# Tuning a minibinder against a Pedobacter AraC-type DNA-binding protein

The target is an AraC-type DNA-binding protein from Pedobacter, possibly a single domain of it.

Target sequence: MKTEELWFKKPRLNQAGKADLENFMQENFRLNLEVKELALLTGRSLATFKRDFEKTFRTSPKRWIQQRRLEEAFIMIKEQGKRPSEVYDELGFESFSHFSFSFKQYFGTNPSNIQSSRFIPVMLNQNK

Starting binder: SINVTVTMQVTGGILAVTITAPDYTATYRVYLDPDEFSEETLDQLWRIFARILKDRYRRWRRENGLPVPPLRVRYVRLPDQ

All structures here, and all verdicts on whether binding rises, falls or holds, are computed rather than measured.

## Glu36 to Asp, Phe49 to Ile, Arg56 to Lys

Do these binder mutations damage the interface? Yes, predicted binding suffers badly. Shortening loop residue 36 costs its salt bridge to target Lys10. On the binder's helix, Ile49 still touches target Leu41 but not Phe8, and Lys56 loses arginine's hold on target Glu4 and Leu6. Keeping a charge is apparently not enough.

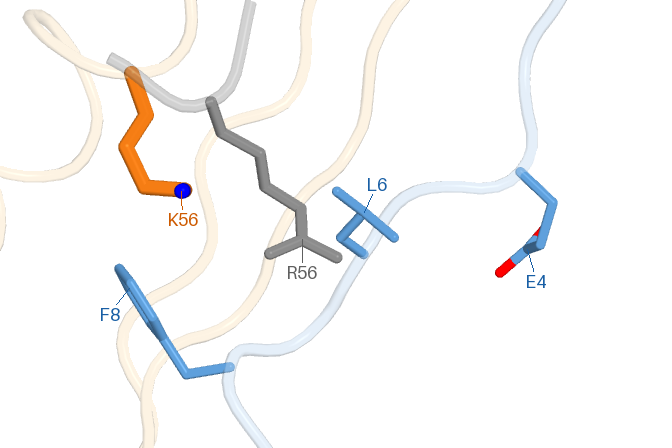
Arg56 to Lys near target Glu4, Leu6 and Phe8, with the old side chain gray, the new one orange and target residues blue. Here and below, any dashes link polar atoms that lie close in one sampled model; the text counts only contacts that most of the models share.

## Asp23 to Leu, Arg51 to Phe

Is this pair affinity-enhancing, affinity-reducing or neutral? Affinity-reducing, by prediction. Loop residue 23 keeps its backbone hydrogen bond to target Lys2. On the helix, Phe51 rests against target Asn32 and Leu33, but cannot replace arginine's salt bridge to Glu37 or its hydrogen bond to the Asn32 backbone.

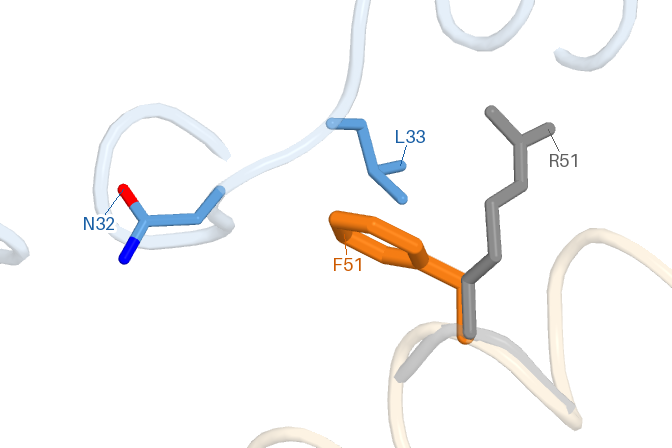
Arg51 to Phe beside target Asn32 and Leu33, with the old binder laid onto the new pose.

## Asp43 to Arg, Leu45 to Phe

What affinity change is expected here? An increase. Helix residue 43 has no steady target contact either way. Leu45 touched only target Leu40, whereas the larger phenylalanine also reaches Leu41, plausibly covering more hydrophobic surface. This variant becomes the baseline.

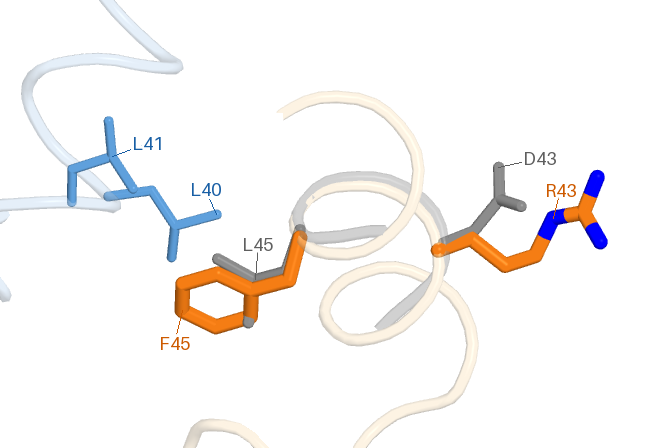
Leu45 to Phe and Asp43 to Arg, with target Leu40 and Leu41.

## Asp23 to Ala, Tyr28 to Phe, Arg51 to Gln

Does this set harm the interface? Yes, binding likely suffers. Ala23 keeps its backbone bond, and Phe28, on the binder's third strand, still lies against target Leu6, Trp7 and Phe8. Gln51 bonds to the target's Asn32 backbone but, being uncharged, forfeits the Glu37 salt bridge. That loss is a suspect, though the mutations are not separated.

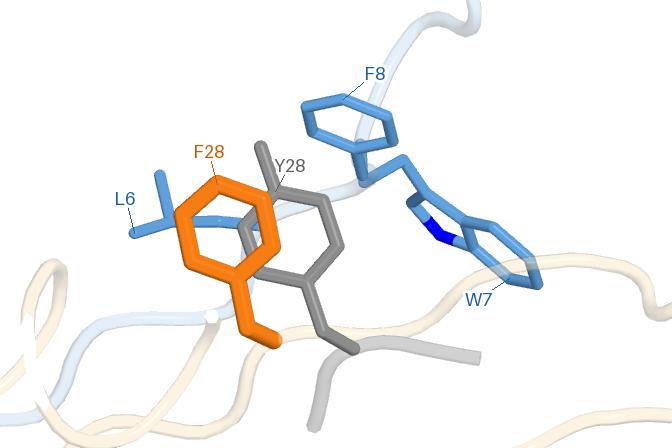
Tyr28 to Phe against target Leu6, Trp7 and Phe8.

## Ile14 to Ala, Arg29 to Pro

How would you categorise this pair? Strongly affinity-reducing in the model. On the second strand, Ala14 no longer reaches target Trp7. Arg29 formed a salt bridge with target Glu5 and backbone hydrogen bonds with Leu6 and Phe8, and all disappear. Proline lacks an amide hydrogen, so it probably disrupts the pairing of binder and target strands.

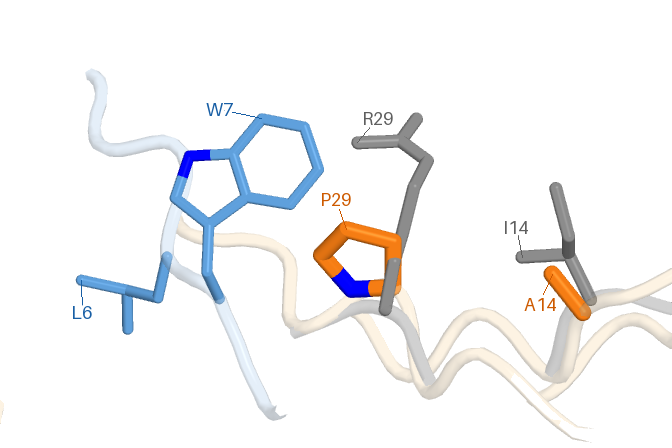
Arg29 to Pro and Ile14 to Ala near target Leu6 and Trp7, with the old binder laid onto the new pose.

## Val30 to Tyr, Tyr31 to Asp

Which way is affinity expected to move? Up. At the end of the third strand, Tyr30 retains valine's contacts with target Phe8 and Lys10 and adds a hydrogen bond to Lys10. Asp31 gives up contact with target Trp7 but keeps a backbone bond to Lys10, whose positive charge may suit an acidic neighbour. Both mutations join the baseline.

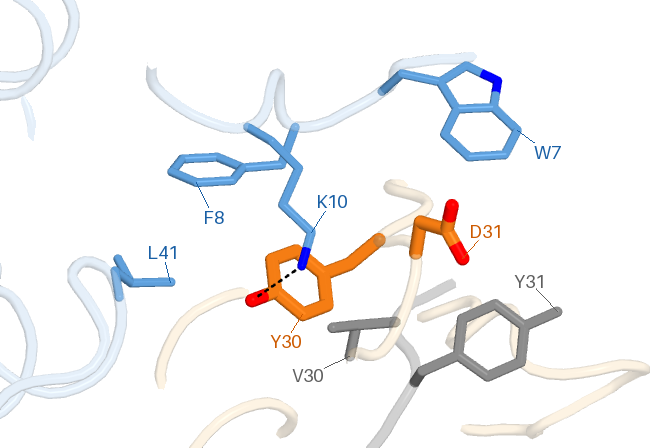
Val30 to Tyr and Tyr31 to Asp, with target Trp7, Phe8, Lys10 and Leu41.

## Asp31 to Phe, Arg59 to Trp

Is the interface damaged by these aromatics? Yes, the predicted loss is large. Phe31 regains contact with target Trp7 but drops the backbone bond to Lys10. On the helix, Arg59 lay against target Glu90, while tryptophan finds no steady partner. Both sites may prefer polar side chains.

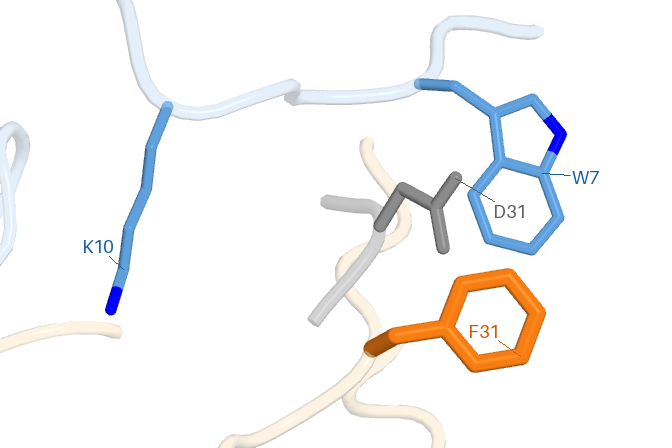
Asp31 to Phe near target Trp7 and Lys10.

## Leu53 to Ile, Arg56 to Leu

Do these helix mutations enhance, reduce or preserve affinity? They are predicted to reduce it sharply. Residue 53 loses only a marginal touch on target Leu6. Leu56 still meets Leu6 but cannot form the salt bridge to target Glu4, suggesting that hydrophobic contact supplies only part of what arginine offers.

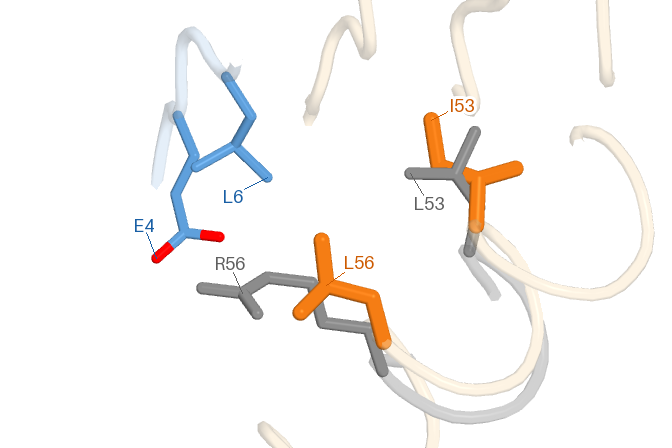
Arg56 to Leu and Leu53 to Ile beside target Glu4 and Leu6.

## Ile14 to Trp, Phe49 to Lys

What should we expect of affinity now? A steep decrease, with no reliable binding pose emerging. In the baseline, Ile14 touches target Trp7 and Phe49 touches target Phe8. Added bulk at the first site or a charge at the hydrophobic second could be responsible, but the new contacts are unknown.

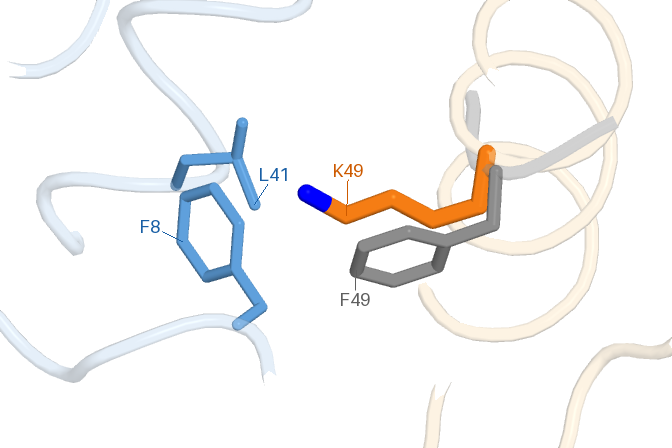
Phe49 to Lys near target Phe8 and Leu41, with the variant laid onto the baseline's pose.

## Tyr28 to Met, Arg62 to Tyr

Does binding suffer with this pair? Yes, heavily, according to the prediction. Met28 preserves tyrosine's contacts with target Leu6, Trp7 and Phe8. The visible loss is on the helix, where Arg62 formed a salt bridge with target Asp89 and tyrosine makes no steady contact.

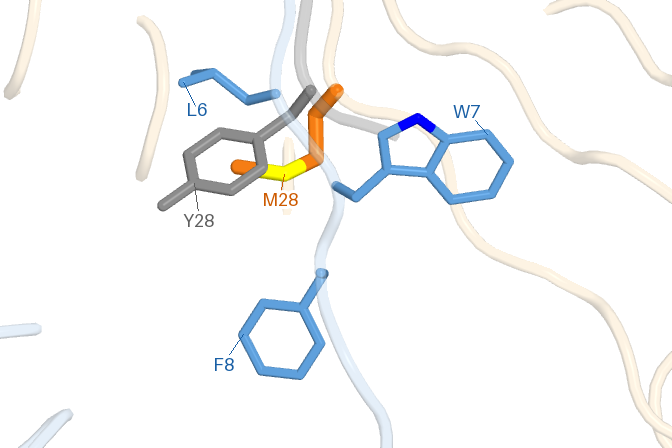
Tyr28 to Met against target Leu6, Trp7 and Phe8.

## Ile52 to Val, Arg56 to His

In which affinity category does this variant belong? Strongly reducing, as modelled. On the helix, the smaller Val52 keeps target Leu31 but loses Leu33. His56, shorter than arginine and mostly uncharged, only grazes target Glu4 and Leu6. The binder's Arg62 also loses its salt bridge to target Asp89.

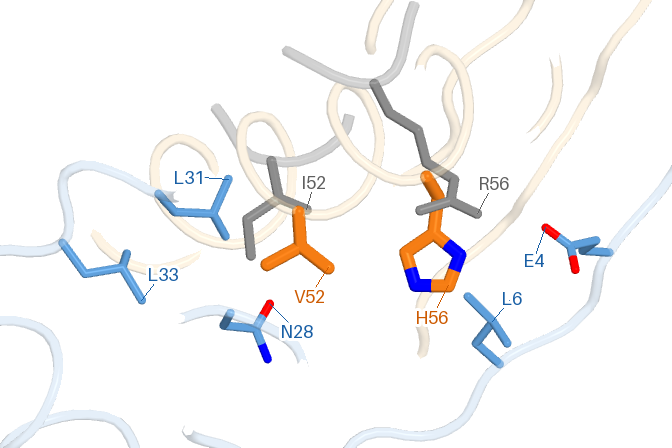
Ile52 to Val and Arg56 to His, with target Glu4, Leu6, Asn28, Leu31 and Leu33.

## Thr25 to Leu, Phe45 to Tyr

What is the expected affinity change? A decrease. Strand residue 25 keeps its backbone bonds to target Lys2 and Glu4, and Tyr45 still meets target Leu40 and Leu41, so the contacts do not explain the result. Perhaps the added hydroxyl is unwelcome beside those leucines.

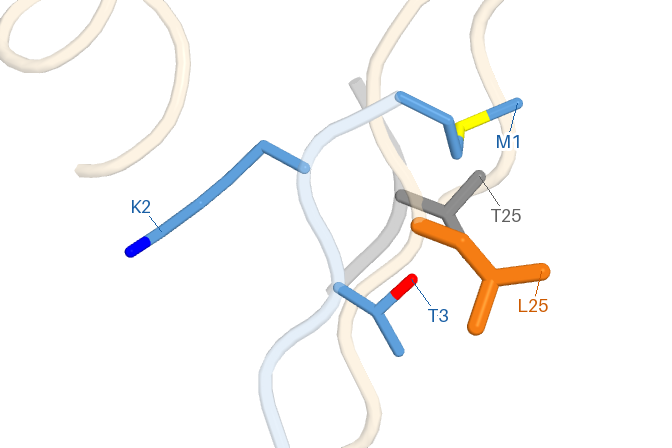
Thr25 to Leu beside target Met1, Lys2 and Thr3.

## Thr25 to Ile, Phe45 to Leu, Glu63 to Arg

Do these three mutations weaken the interface? No, they likely benefit binding. Ile25, branched in a way that suits strands, keeps the backbone bonds and adds contact with target Met1. Leu45 gives up target Leu41, which the binder's Tyr30 now touches.

On the helix, Glu63 had no steady partner. Arginine forms salt bridges with target Asp89 and Glu90 and a hydrogen bond to the Glu86 backbone. Matching this acidic patch plausibly helps, although the credit cannot be divided. This variant becomes the baseline.

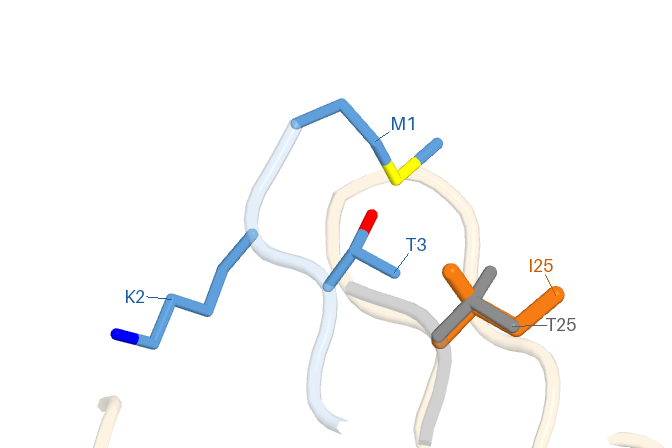
Thr25 to Ile beside target Met1, Lys2 and Thr3.

## Asp23 to Ile, Ile52 to Met

Would you call this pair enhancing, reducing or neutral? Severely reducing in the prediction, which yields no trustworthy complex. In the baseline, Asp23 bonds through its backbone to target Lys2, and Ile52 rests on target Leu31. The loop may need its aspartate, or the helix its isoleucine, but without a dependable structure the cause stays open.

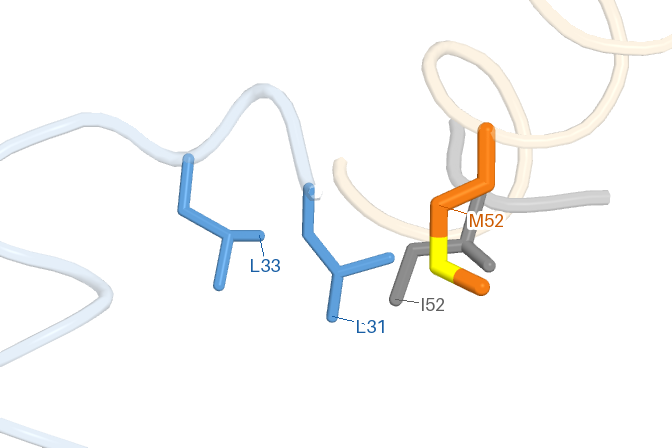
Ile52 to Met near target Leu31 and Leu33, with the variant laid onto the baseline's pose.

## Thr11 to Glu, Trp60 to Arg

How much is affinity expected to change? Hardly at all, and the baseline stays. Residue 11, on the first strand, has no steady target contact in either form. On the helix, Arg60 lies against target Lys2 as tryptophan did, so a ring appears unnecessary there.

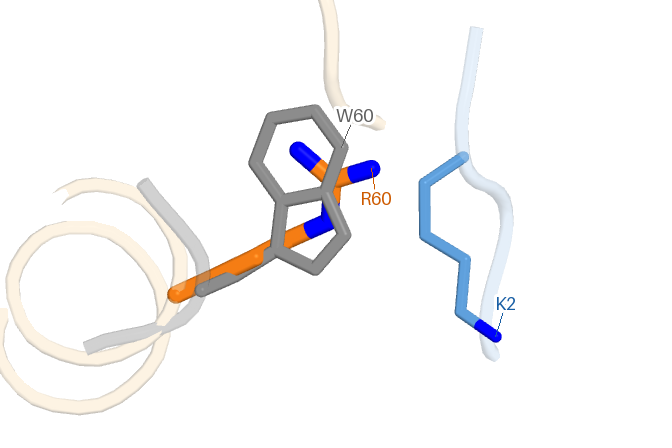
Trp60 to Arg beside target Lys2.

## Arg29 to Lys, Asp55 to Leu

Do these mutations hurt the interface? No, binding likely holds. Lys29 preserves the salt bridge to target Glu5, the contact with Trp7 and the strand pairing. On the helix, Asp55 only brushed target Asn32, whereas leucine settles against both Leu31 and Asn32. The extra contact brings no clear gain, so the baseline is unchanged.

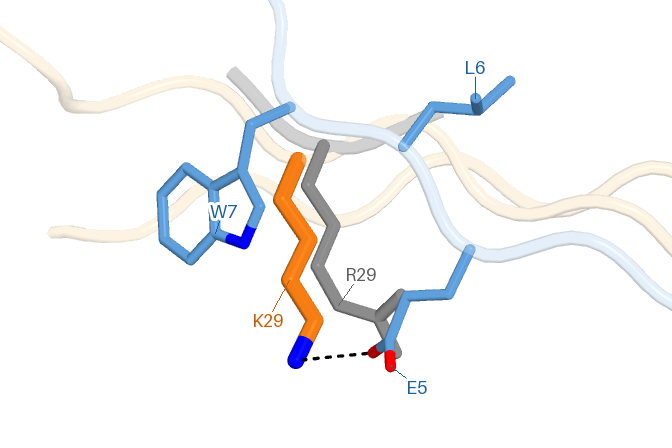
Arg29 to Lys with target Glu5, Leu6 and Trp7.

## Asp55 to Ser, Arg56 to Gln, Arg59 to Lys

Is this helix variant enhancing, reducing or neutral for affinity? Reducing, by computation. Ser55 remains marginal to target Asn32, and Lys59 stays against target Asp89, adding a hydrogen bond to its backbone. Gln56 loses the salt bridge to target Glu4 and scarcely reaches Leu6, making it the likeliest cause.

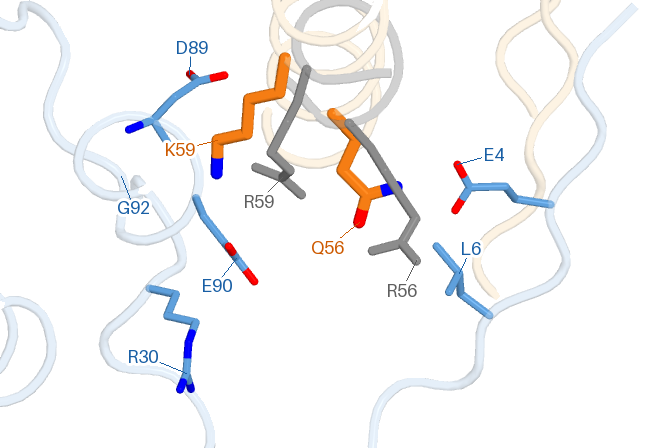
Arg59 to Lys and Arg56 to Gln, with target Glu4, Leu6, Arg30, Asp89, Glu90 and Gly92.

## Arg29 to Val, Tyr30 to Gln

What affinity shift does the model expect? A large decrease. Val29 maintains the strand pairing but loses the salt bridge to target Glu5. Gln30 keeps only target Phe8, surrendering tyrosine's contacts with Lys10 and Leu41, including the hydrogen bond. The binder's Ile14, Tyr24 and Tyr28 also lose contacts, suggesting wider loosening.

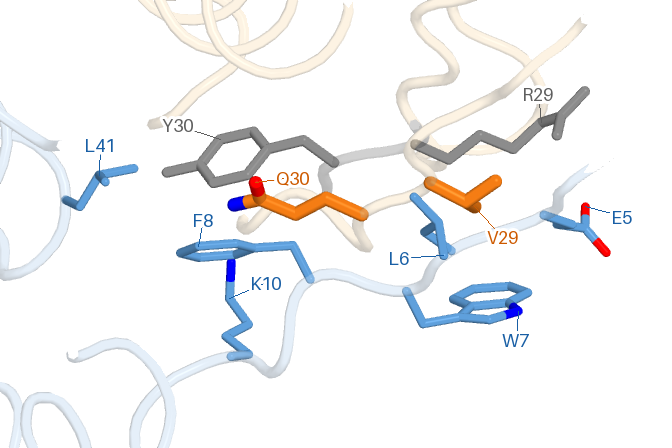
Arg29 to Val and Tyr30 to Gln, with target Glu5, Leu6, Trp7, Phe8, Lys10 and Leu41.

## Tyr28 to Ile, Arg29 to Tyr, Asp31 to Glu

Does this strand variant damage the interface? No, predicted binding is about level, and the baseline stands. Ile28 keeps target Leu6 but loses Trp7 and Phe8, while Glu31 retains the backbone bond to target Lys10. Tyr29 preserves the strand pairing and lies against target Glu5 and Trp7 without a salt bridge. That bridge therefore seems dispensable, which points toward Gln30 in the previous variant's decline.

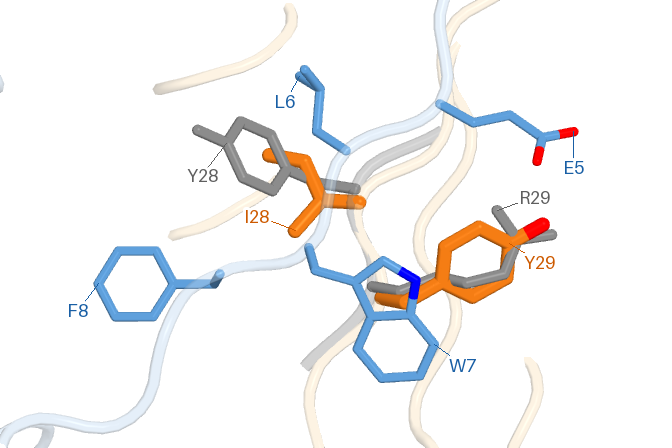
Arg29 to Tyr and Tyr28 to Ile, with target Glu5, Leu6, Trp7 and Phe8.

## The best design and what the target wants

Best binder: SINVTVTMQVTGGILAVTITAPDYIATYRYDLDPDEFSEETLRQLWRIFARILKDRYRRWRRRNGLPVPPLRVRYVRLPDQ

This design carries Ile25, Tyr30, Asp31, Arg43 and Arg63, with residue 45 back to leucine. Its predicted binding is far better than the starting binder's, and its modelled interface is confident.

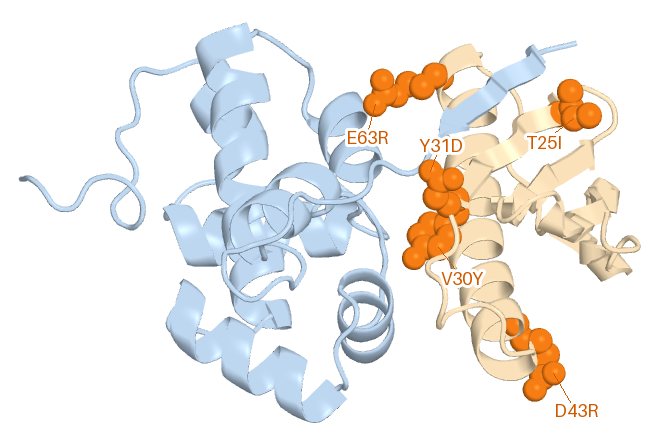
The final complex, with the target pale blue, the binder pale orange and side chains that differ from the start as orange spheres.

The predictions favor a binder strand paired backbone to backbone with the target from Lys2 to Phe8. Along it, they favor isoleucine at 25 beside target Met1, tyrosine at 30 spanning Phe8, Lys10 and Leu41, and an acidic residue at 31. Position 29 accepts arginine, lysine or tyrosine, but proline is best avoided.

On the helix, they favor hydrophobic residues facing hydrophobic target surface: leucine or phenylalanine at 45 against Leu40, Phe49 against Phe8 and Ile52 against Leu31. Arginines suit the target's acidic groups, with 51 meeting Glu37, 56 meeting Glu4, and 62 and 63 meeting the patch around Asp89.

Every variant replacing binder Ile14, Asp23, Phe49, Arg51, Ile52 or Arg56 lowers predicted binding. Since each also carries other mutations, no single cause is proven, but the predictions favor keeping these residues, and Arg56 has the most consistent support.